# Sequence changes in an antibody Fv against a Rho-binding antiterminator

The target was the Rho-binding antiterminator from Marinobacter.

Target sequence: MAGAKPFLETSLRSKLTRYILQQQMVELVYRDASGQVQVVHSRIRDLFTRPGGDFLALDKGVLLAVDHILIIDGQNLNAY

Starting Fv, numbered sequentially along each chain: VH: QITLKESGPTLVKPTQTLTLTCTVSGFSLNYQSVHWIRQPPGKALEWLGVIYGGDFVAYNAAFMSRLTITKDNSKNQVVLTMNNMDPVDTATYYCARYNGSTFRLEYWGQGTLVTVSS VL: DIQMTQSPSSLSASVGDRVTITCKASQDLSEGTAWYQQKPGKAPKLLIYDTSDRFTGVPDRFSGSGYGTDFTFTISSLQPEDIATYFCQQNVKTPATFGQGTKLEIK

Here is the predicted structure of the unmutated complex.
């Protein structure tokens, strides 16, 4: 219950869509495959769904699984 | 206004643990990140790590085996701990915060020189 | 890690000269560089971000350009107060990394 958030809730999808439409540089804090916290600064190009969940497409073809993202542009996704 | 200030020992012996405190004012550690950066004399700046409002910490992999960043939001303090200090760790240590518009380090402390020698 | 290789390491020029400093990234950054000025004993000051945008209050003589891996910082007409070390930065991904710096002196 605590710490789990619904993926693709309307408010989260709306926030991600705004970042995509604005095409501005944002800070993304995420956990990589080794469990380490990493930071990238990129525009969000797209949001799409595949087996295993939703993904963000960033600059230079980089893909991030949304459920690995901790903070977008200073907003803690765990608080959803 | 936004301020950051580093405090701690200026002389540390090899193998000892360094503890530096960054005291902040003018913003909340609940929501804002704080970075640690160092600069060895005459050398390039080295980014050490960042602690976020949600207590997530990203470390430079080169230091993460001996580096810990923690904070106390109620005391407006961010703490850097670095184990097993060596003379090559002699540097000016800064805490800093991004400008929210540029994602670049605009708000810096004055820095504190830490010398590691026997 | 993304390495930032800066050149030259030092530069001596006269007041009024055009000064150019370059920075090469080991990976494609697109437009993710910044430039800082650092005077002795002081913390760095941000001059240029997002490759070419001047930070607030930065004089027009300072500019930046580039894309991908090759970036340039220019002072169009060197002034006496521009004596400092200049360095580039990327923070596109962890860890943020900095160029080695260019020490600029006035002849």
């Amino acid at each position: 219950m605590a710490g789990a958030k619904p993926f693709l809730e309307t408010s989260l999808r709306s926030k991600l869509t705004r970042y995509i439409l604005q095409q501005q540089m944002v800070e993304l804090v995420y956990r990589d495959a080794s469990g380490q916290v990493q930071v990238v600064h990129s525009r969000i190009r797209d949001l799409f769904t595949r087996p295993g969940g939703d993904f963000l497409a960033l600059d230079k073809g980089v893909l991030l699984a949304v459920d690995h993202i901790l903070i977008i542009d200073g907003q803690n996704l765990n608080a959803y | 206004q936004i301020t950051l200030k580093e405090s701690g020992p200026t002389l540390v012996k090899p193998t000892q643990t360094l503890t530096l405190t960054c005291t902040v004012s003018g913003f909340s550690l609940n929501y804002q990140s704080v970075h640690w950066i160092r600069q060895p004399p005459g050398k390039a700046l080295e980014w050490l790590g960042v602690i976020y409002g949600g207590d997530f910490v990203a470390y430079n992999a080169a230091f993460m085996s001996r580096l810990t960043i923690t904070k106390d939001n109620s005391k407006n303090q961010v703490v850097l701990t670095m184990n097993n200090m060596d003379p090559v760790d002699t540097a000016t240590y800064y805490c800093a915060r991004y400008n929210g518009s540029t994602f670049r380090l605009e708000y810096w402390g004055q820095g504190t020189l830490v010398t590691v020698s026997s | 890690d993304i390495q930032m290789t800066q050149s030259p390491s030092s530069l001596s020029a006269s007041v009024g000269d055009r000064v150019t400093i370059t920075c090469k990234a080991s990976q494609d950054l697109s437009e993710g560089t910044a430039w800082y000025q650092q005077k002795p004993g002081k913390a760095p000051k941000l001059l240029i971000y997002d490759t070419s945008d001047r930070f607030t209050g930065v004089p027009d003589r300072f500019s930046g350009s580039g894309y991908g891996t090759d970036f340039t910082f220019t002072i169009s007409s060197l002034q006496p107060e521009d004596i400092a070390t200049y360095f580039c930065q990327q923070n596109v991904k962890t860890p943020a990394t900095f160029g080695q710096g260019t020490k600029l002196e006035i002849k």

All structures, and every judgment of how a change affected binding, were computed rather than measured.

## 1. Light E31H and light K93E

Light E31 in CDR-L1 formed a salt bridge with target R43, while light K93 in CDR-L3 grazed target V39 and V40. The predicted affinity with E31H and K93E trailed that of the starting Fv, which remained the working design. The variant could not be placed reliably on the target, and the effects of the two changes could not be separated.

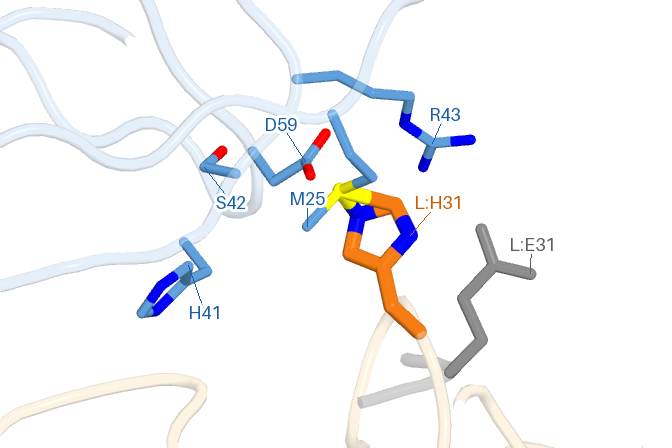
Light E31H near target H41, R43 and D59, with the old side chain gray, the new one orange and target residues blue. Throughout, dashed lines are the polar contacts of just the one model drawn; the text goes by what most predictions agree on, which may be fewer bonds.

## 2. Heavy A58I

Heavy A58 in CDR-H2 rested against target V37. A58I was predicted to be highly detrimental to binding and was discarded. No dependable binding geometry emerged, possibly because a branched side chain was too large for the space beside V37.

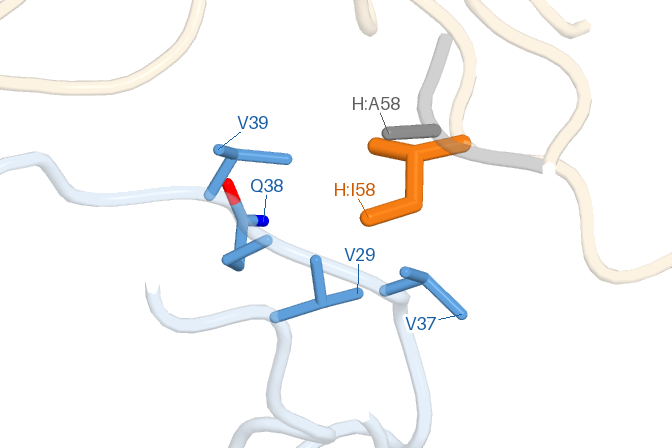
Heavy A58I, overlaid on the earlier design's pose, with target V29, V37, Q38 and V39.

## 3. Heavy Y52V

Heavy Y52 in CDR-H2 lay across target E27, V29, V39 and I71. When modeled, Y52V appeared to impair binding severely, so tyrosine stayed. The variant's position on the target was uncertain. Valine, although hydrophobic, was probably too short to cover this largely nonpolar patch as the ring had.

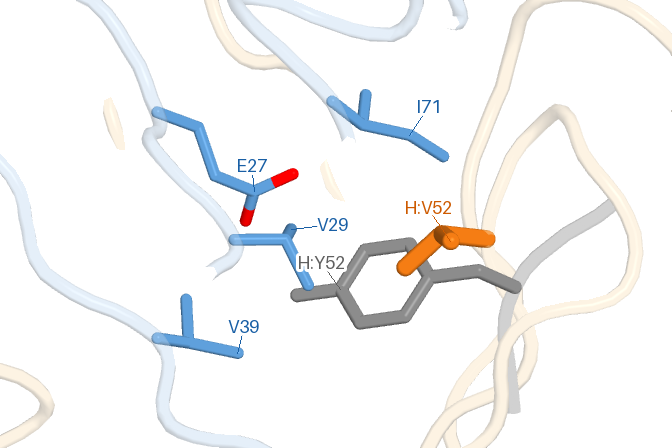
Heavy Y52V with target E27, V29, V39 and I71.

## 4. Heavy G54Q

Heavy G54 in CDR-H2 made only marginal contact with target N76. For the G54Q variant, predicted binding improved, and it became the working design. Glutamine lay against target I71 and N76, although light S30 lost a hydrogen bond to target K60. Adding a side chain probably helped by covering surface that glycine could not reach.

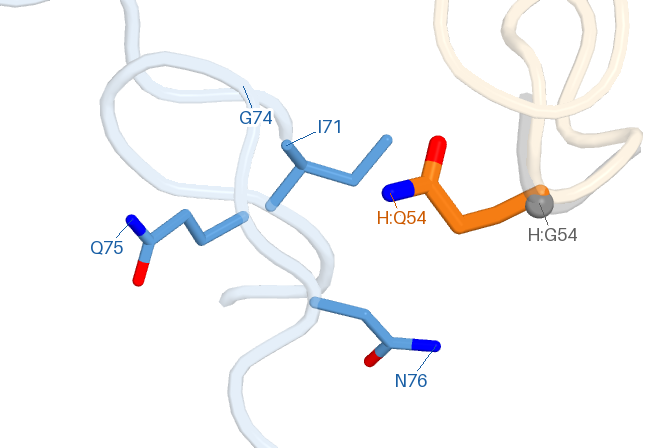
Heavy G54Q with target I71, G74, Q75 and N76.

## 5. Heavy T102I

Heavy T102 in CDR-H3 had no persistent contact with the target. Computed binding with T102I improved, and the change was kept. Isoleucine made no lasting contact either, so the contacts did not explain the gain.

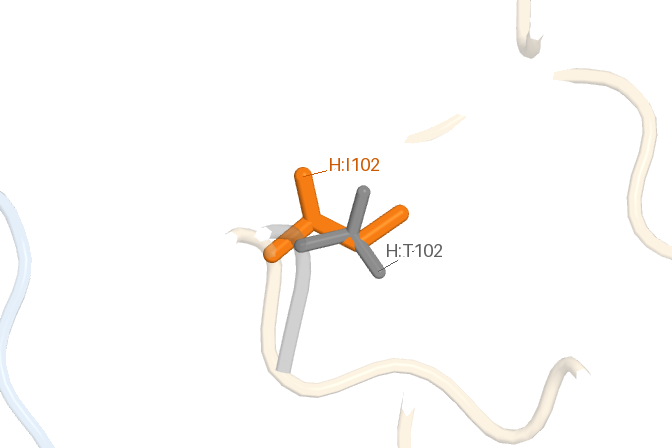
Heavy T102I, with no target residue close enough to draw.

## 6. Light L29Q

Light L29 in CDR-L1 only brushed target K60. The predicted affinity with L29Q roughly equaled that of the working design, which kept leucine. Glutamine did not consistently reach the target, suggesting that this side chain contributed little directly.

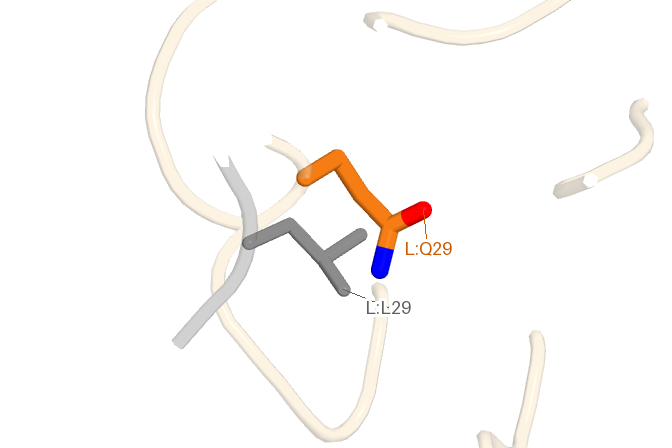
Light L29Q, with no target residue near enough to show.

## 7. Light V92Y

Light V92 in CDR-L3 shared a main-chain hydrogen bond with target H41. V92Y was predicted to benefit binding and entered the working design. Tyrosine preserved that bond and added packing against target V40. Nearby, light K93 settled against V40, and light T94 gained a hydrogen bond to target Q38 and contact with V39. The larger side chain may have seated the whole loop more closely along this target strand.

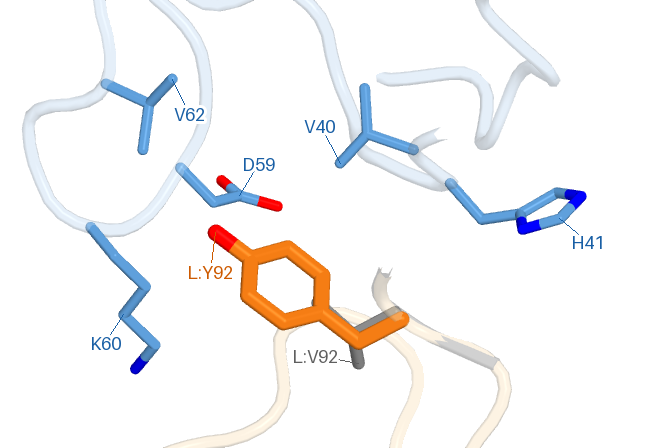
Light V92Y with target V40, H41, K60 and V62.

## 8. Light S30R

Light S30 in CDR-L1 now sat against target D59, hydrogen-bonding to it and to the backbone of target H41. In the model, S30R appeared to impair binding, and it was dropped. Arginine touched target D59 and K60 but made neither hydrogen bond, and light D28 lost its salt bridge to K60. The lost bonds and the positive charge placed beside lysine probably accounted for the decline.

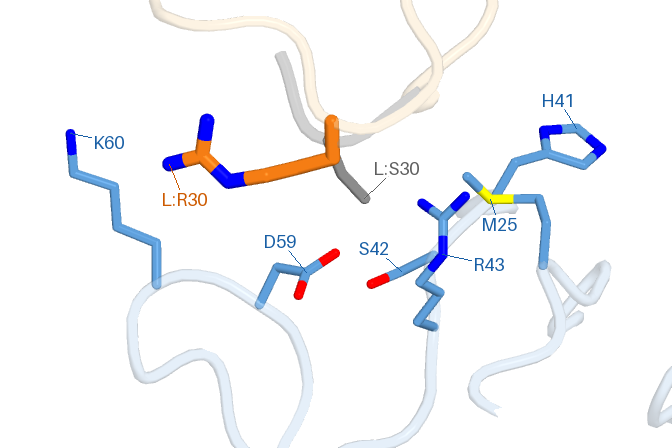
Light S30R with target H41, R43, D59 and K60.

## 9. Heavy F56I and light E31M

Heavy F56 in CDR-H2 contacted target L70 and I71, and light E31 by this stage leaned on target M25. With F56I and E31M together, predicted binding improved, and both were carried forward. Isoleucine kept the ring's partners and added target V37, while methionine touched target M25 and H41. Heavy Y98 gained contact with target E27, which heavy F103 lost, and a hydrogen bond to target H41. Better nonpolar packing was a plausible cause, but neither change could be credited alone.

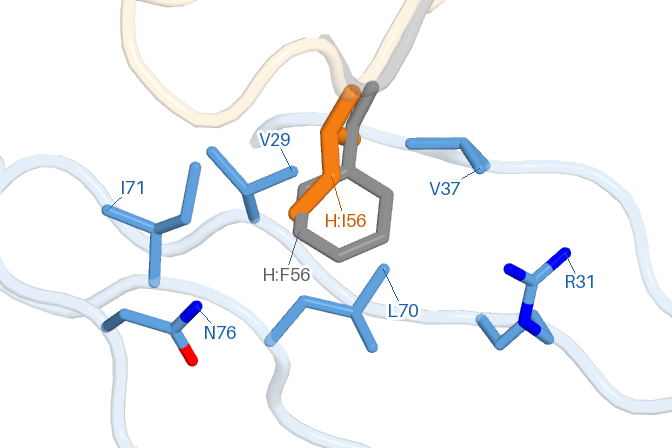
Heavy F56I with target V29, V37, L70 and I71.

## 10. Heavy E106D

Heavy E106 in CDR-H3 lacked a stable target contact. Predicted binding with E106D held at about the same level, and the change was not adopted. Aspartate also found no partner, so shortening the side chain while keeping its charge probably mattered little.

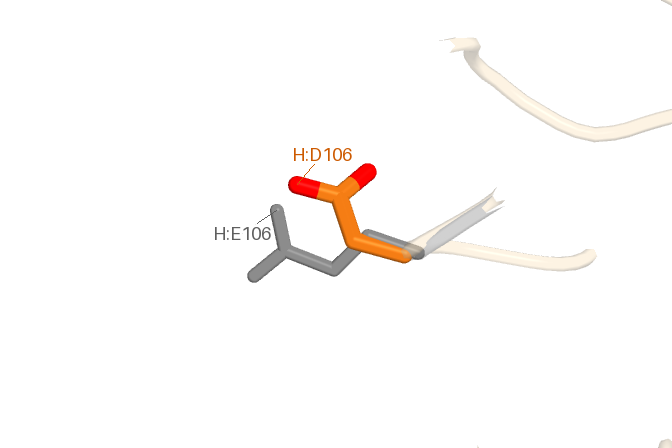
Heavy E106D, with no target residue within drawing range.

## 11. Heavy F103L and heavy R104L

In CDR-H3, heavy F103 covered target M25, V26 and H41, whereas heavy R104 had no regular partner on the target. The computed affinity with F103L and R104L approximately matched that of the working design, and neither was kept. Heavy L103 retained M25 and H41 but not V26, heavy L104 remained unengaged, and light S30 gained contact with target K60. Leucine apparently preserved enough of the ring's packing.

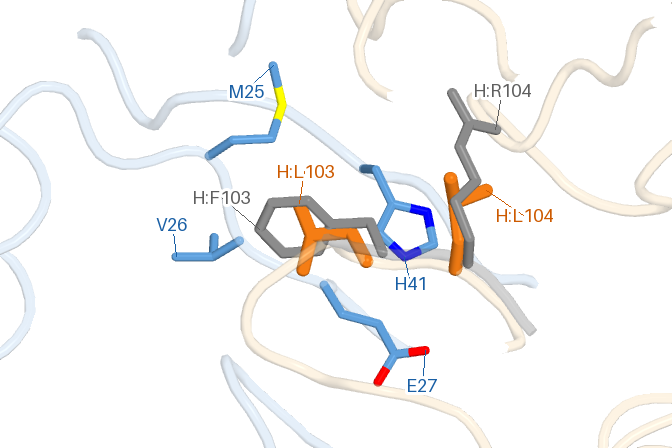
Heavy F103L and R104L with target M25, V26, E27 and H41.

## 12. Light T94F

Light T94 in CDR-L3 hydrogen-bonded to target Q38 and lay against target V39, whose backbone it bonded through both main chain and side chain. T94F was predicted to be strongly detrimental to binding and was rejected. Phenylalanine still touched V39 but made none of these bonds. Heavy Y52 lost contact with V39 and heavy Y98 with target H41, while light S30 exchanged its hydrogen bond to H41 for one to target D59. The bulky nonpolar ring probably disrupted the pairing between loop and strand, unsettling both antibody chains.

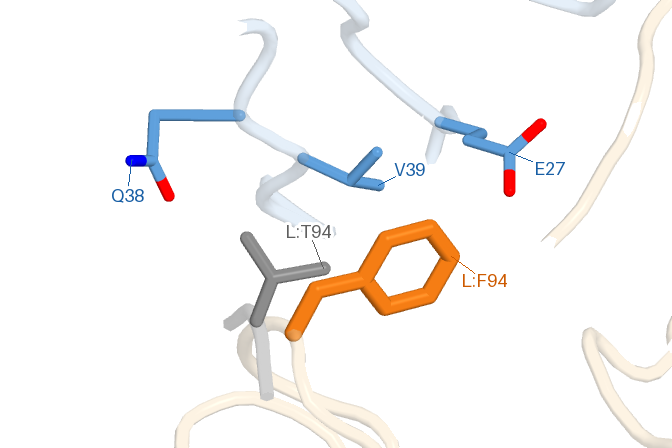
Light T94F with target E27, Q38 and V39.

## 13. Heavy Q54Y

Heavy Q54 contacted target I71 and N76 and now also hydrogen-bonded to the backbone of target G74. When modeled, Q54Y appeared to leave binding largely unaffected, and glutamine was retained. Tyrosine kept only the N76 contact, suggesting that reaching this loop mattered more than the particular hydrogen bond.

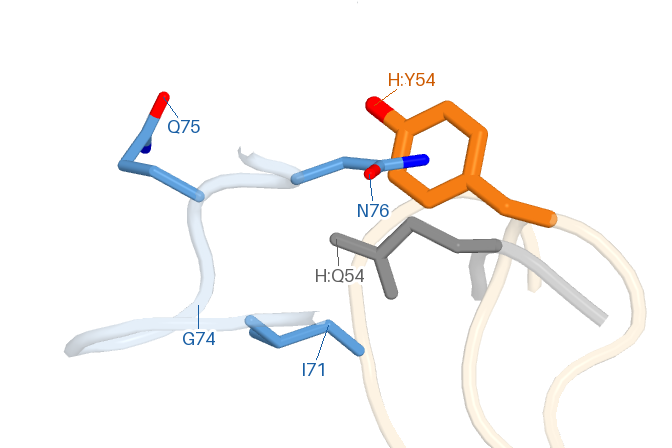
Heavy Q54Y with target I71, G74, Q75 and N76.

## 14. Heavy F103R and light K93Y

Heavy F103 met target M25, V26 and H41, and light K93 rested on target V40. With F103R and K93Y, predicted binding persisted nearly unchanged, and the working design stood. Arginine kept M25 and H41, perhaps through its aliphatic stem. Tyrosine touched target Y30, Q38 and V40 and hydrogen-bonded to Y30. These added contacts brought no net gain, although opposing effects of the two changes remained possible.

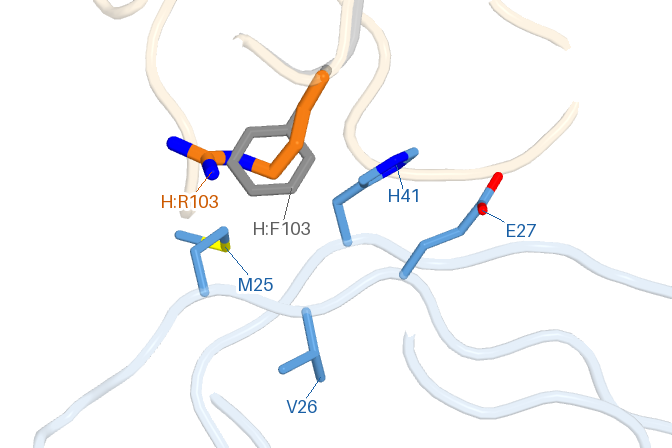
Heavy F103R with target M25, V26, E27 and H41.

## 15. Heavy F103L

Heavy F103, in contact with target M25, V26 and H41, was next replaced alone. Modeled binding with F103L essentially held, and phenylalanine stayed. Leucine again gave up only V26, and light S30 again reached target K60. An aromatic ring therefore seemed dispensable here.

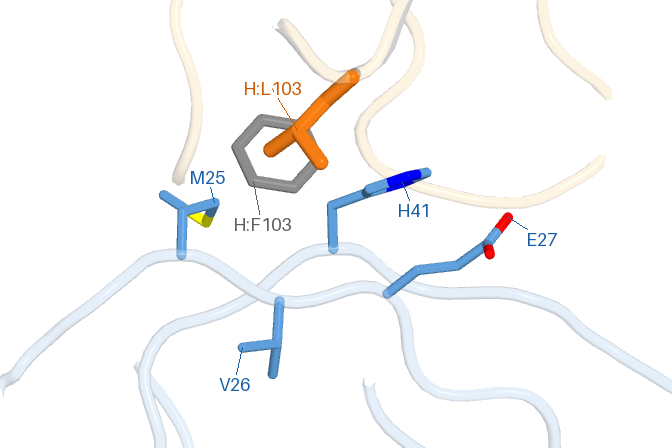
Heavy F103L with target M25, V26, E27 and H41.

## 16. Light T94N

Light T94 engaged target Q38 and the V39 backbone through hydrogen bonds and also packed against V39. The expected affinity with T94N was close to that of the working design, which kept threonine. Asparagine reproduced these interactions and added packing against Q38. The contrast with phenylalanine suggested that this site suited a compact side chain able to form hydrogen bonds.

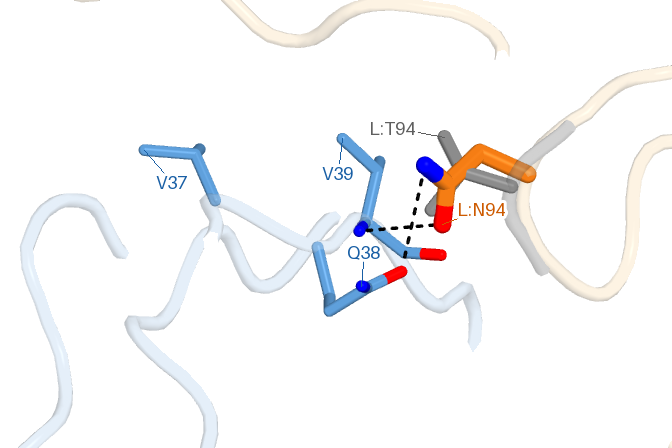
Light T94N with target V37, Q38 and V39.

## 17. Light D28T and light T94N

Light D28 in CDR-L1 lay against target K60, and light T94 bonded to target Q38 and V39. D28T with T94N was predicted to be roughly neutral for binding, and the pair was not adopted. Light T28 made a backbone hydrogen bond to K60, light Y92 gained contact with that lysine, and asparagine again preserved the bonds to the strand. The negative charge at light 28 thus appeared unnecessary in this setting.

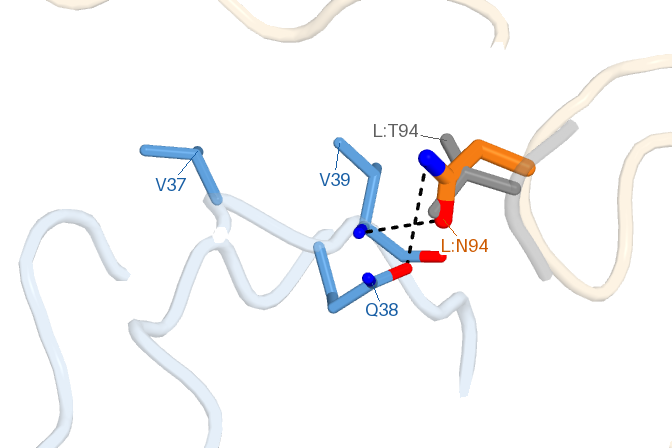
Light T94N in this paired variant, with target V37, Q38 and V39.

## Final design and target preferences

The best design carried heavy G54Q, F56I and T102I with light E31M and V92Y, and its predicted binding was far better than that of the starting Fv.

Final sequence: VH: QITLKESGPTLVKPTQTLTLTCTVSGFSLNYQSVHWIRQPPGKALEWLGVIYGQDIVAYNAAFMSRLTITKDNSKNQVVLTMNNMDPVDTATYYCARYNGSIFRLEYWGQGTLVTVSS VL: DIQMTQSPSSLSASVGDRVTITCKASQDLSMGTAWYQQKPGKAPKLLIYDTSDRFTGVPDRFSGSGYGTDFTFTISSLQPEDIATYFCQQNYKTPATFGQGTKLEIK

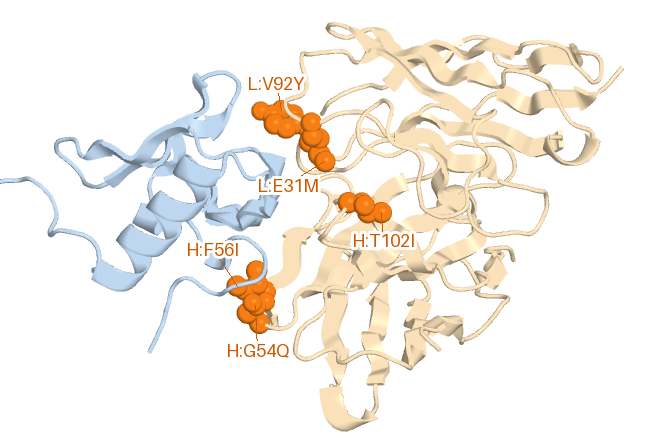
The final complex, with the target pale blue, the binder pale orange and side chains that differ from the start as orange spheres.

In the confidently modeled final complex, light residues 91 to 94 ran along the target strand from Q38 to H41, secured by backbone hydrogen bonds. The predictions favored tyrosine over valine at light 92, against target V40, and a compact polar residue, threonine or asparagine, at light 94. Small, hydrogen-bonding serine was preferred to arginine at light 30.

For the hydrophobic surface formed by target V29, V37, V39, L70 and I71, the predictions favored a broad aromatic side chain at heavy 52, a small one at heavy 58, and one long enough to reach target N76 at heavy 54. Nonpolar isoleucine at heavy 56 and methionine at light 31 were favored as a pair, and isoleucine at heavy 102 for reasons the contacts did not reveal. Heavy Y98 engaged target E27 and H41 but was never varied, while heavy 103 tolerated other side chains that still touched target M25 and H41.

The predictions argued most strongly against shrinking heavy Y52, enlarging heavy A58 or placing a bulky nonpolar ring at light 94. They also disfavored a long, positive side chain at light 30 beside target K60, and the combination of light E31H and K93E.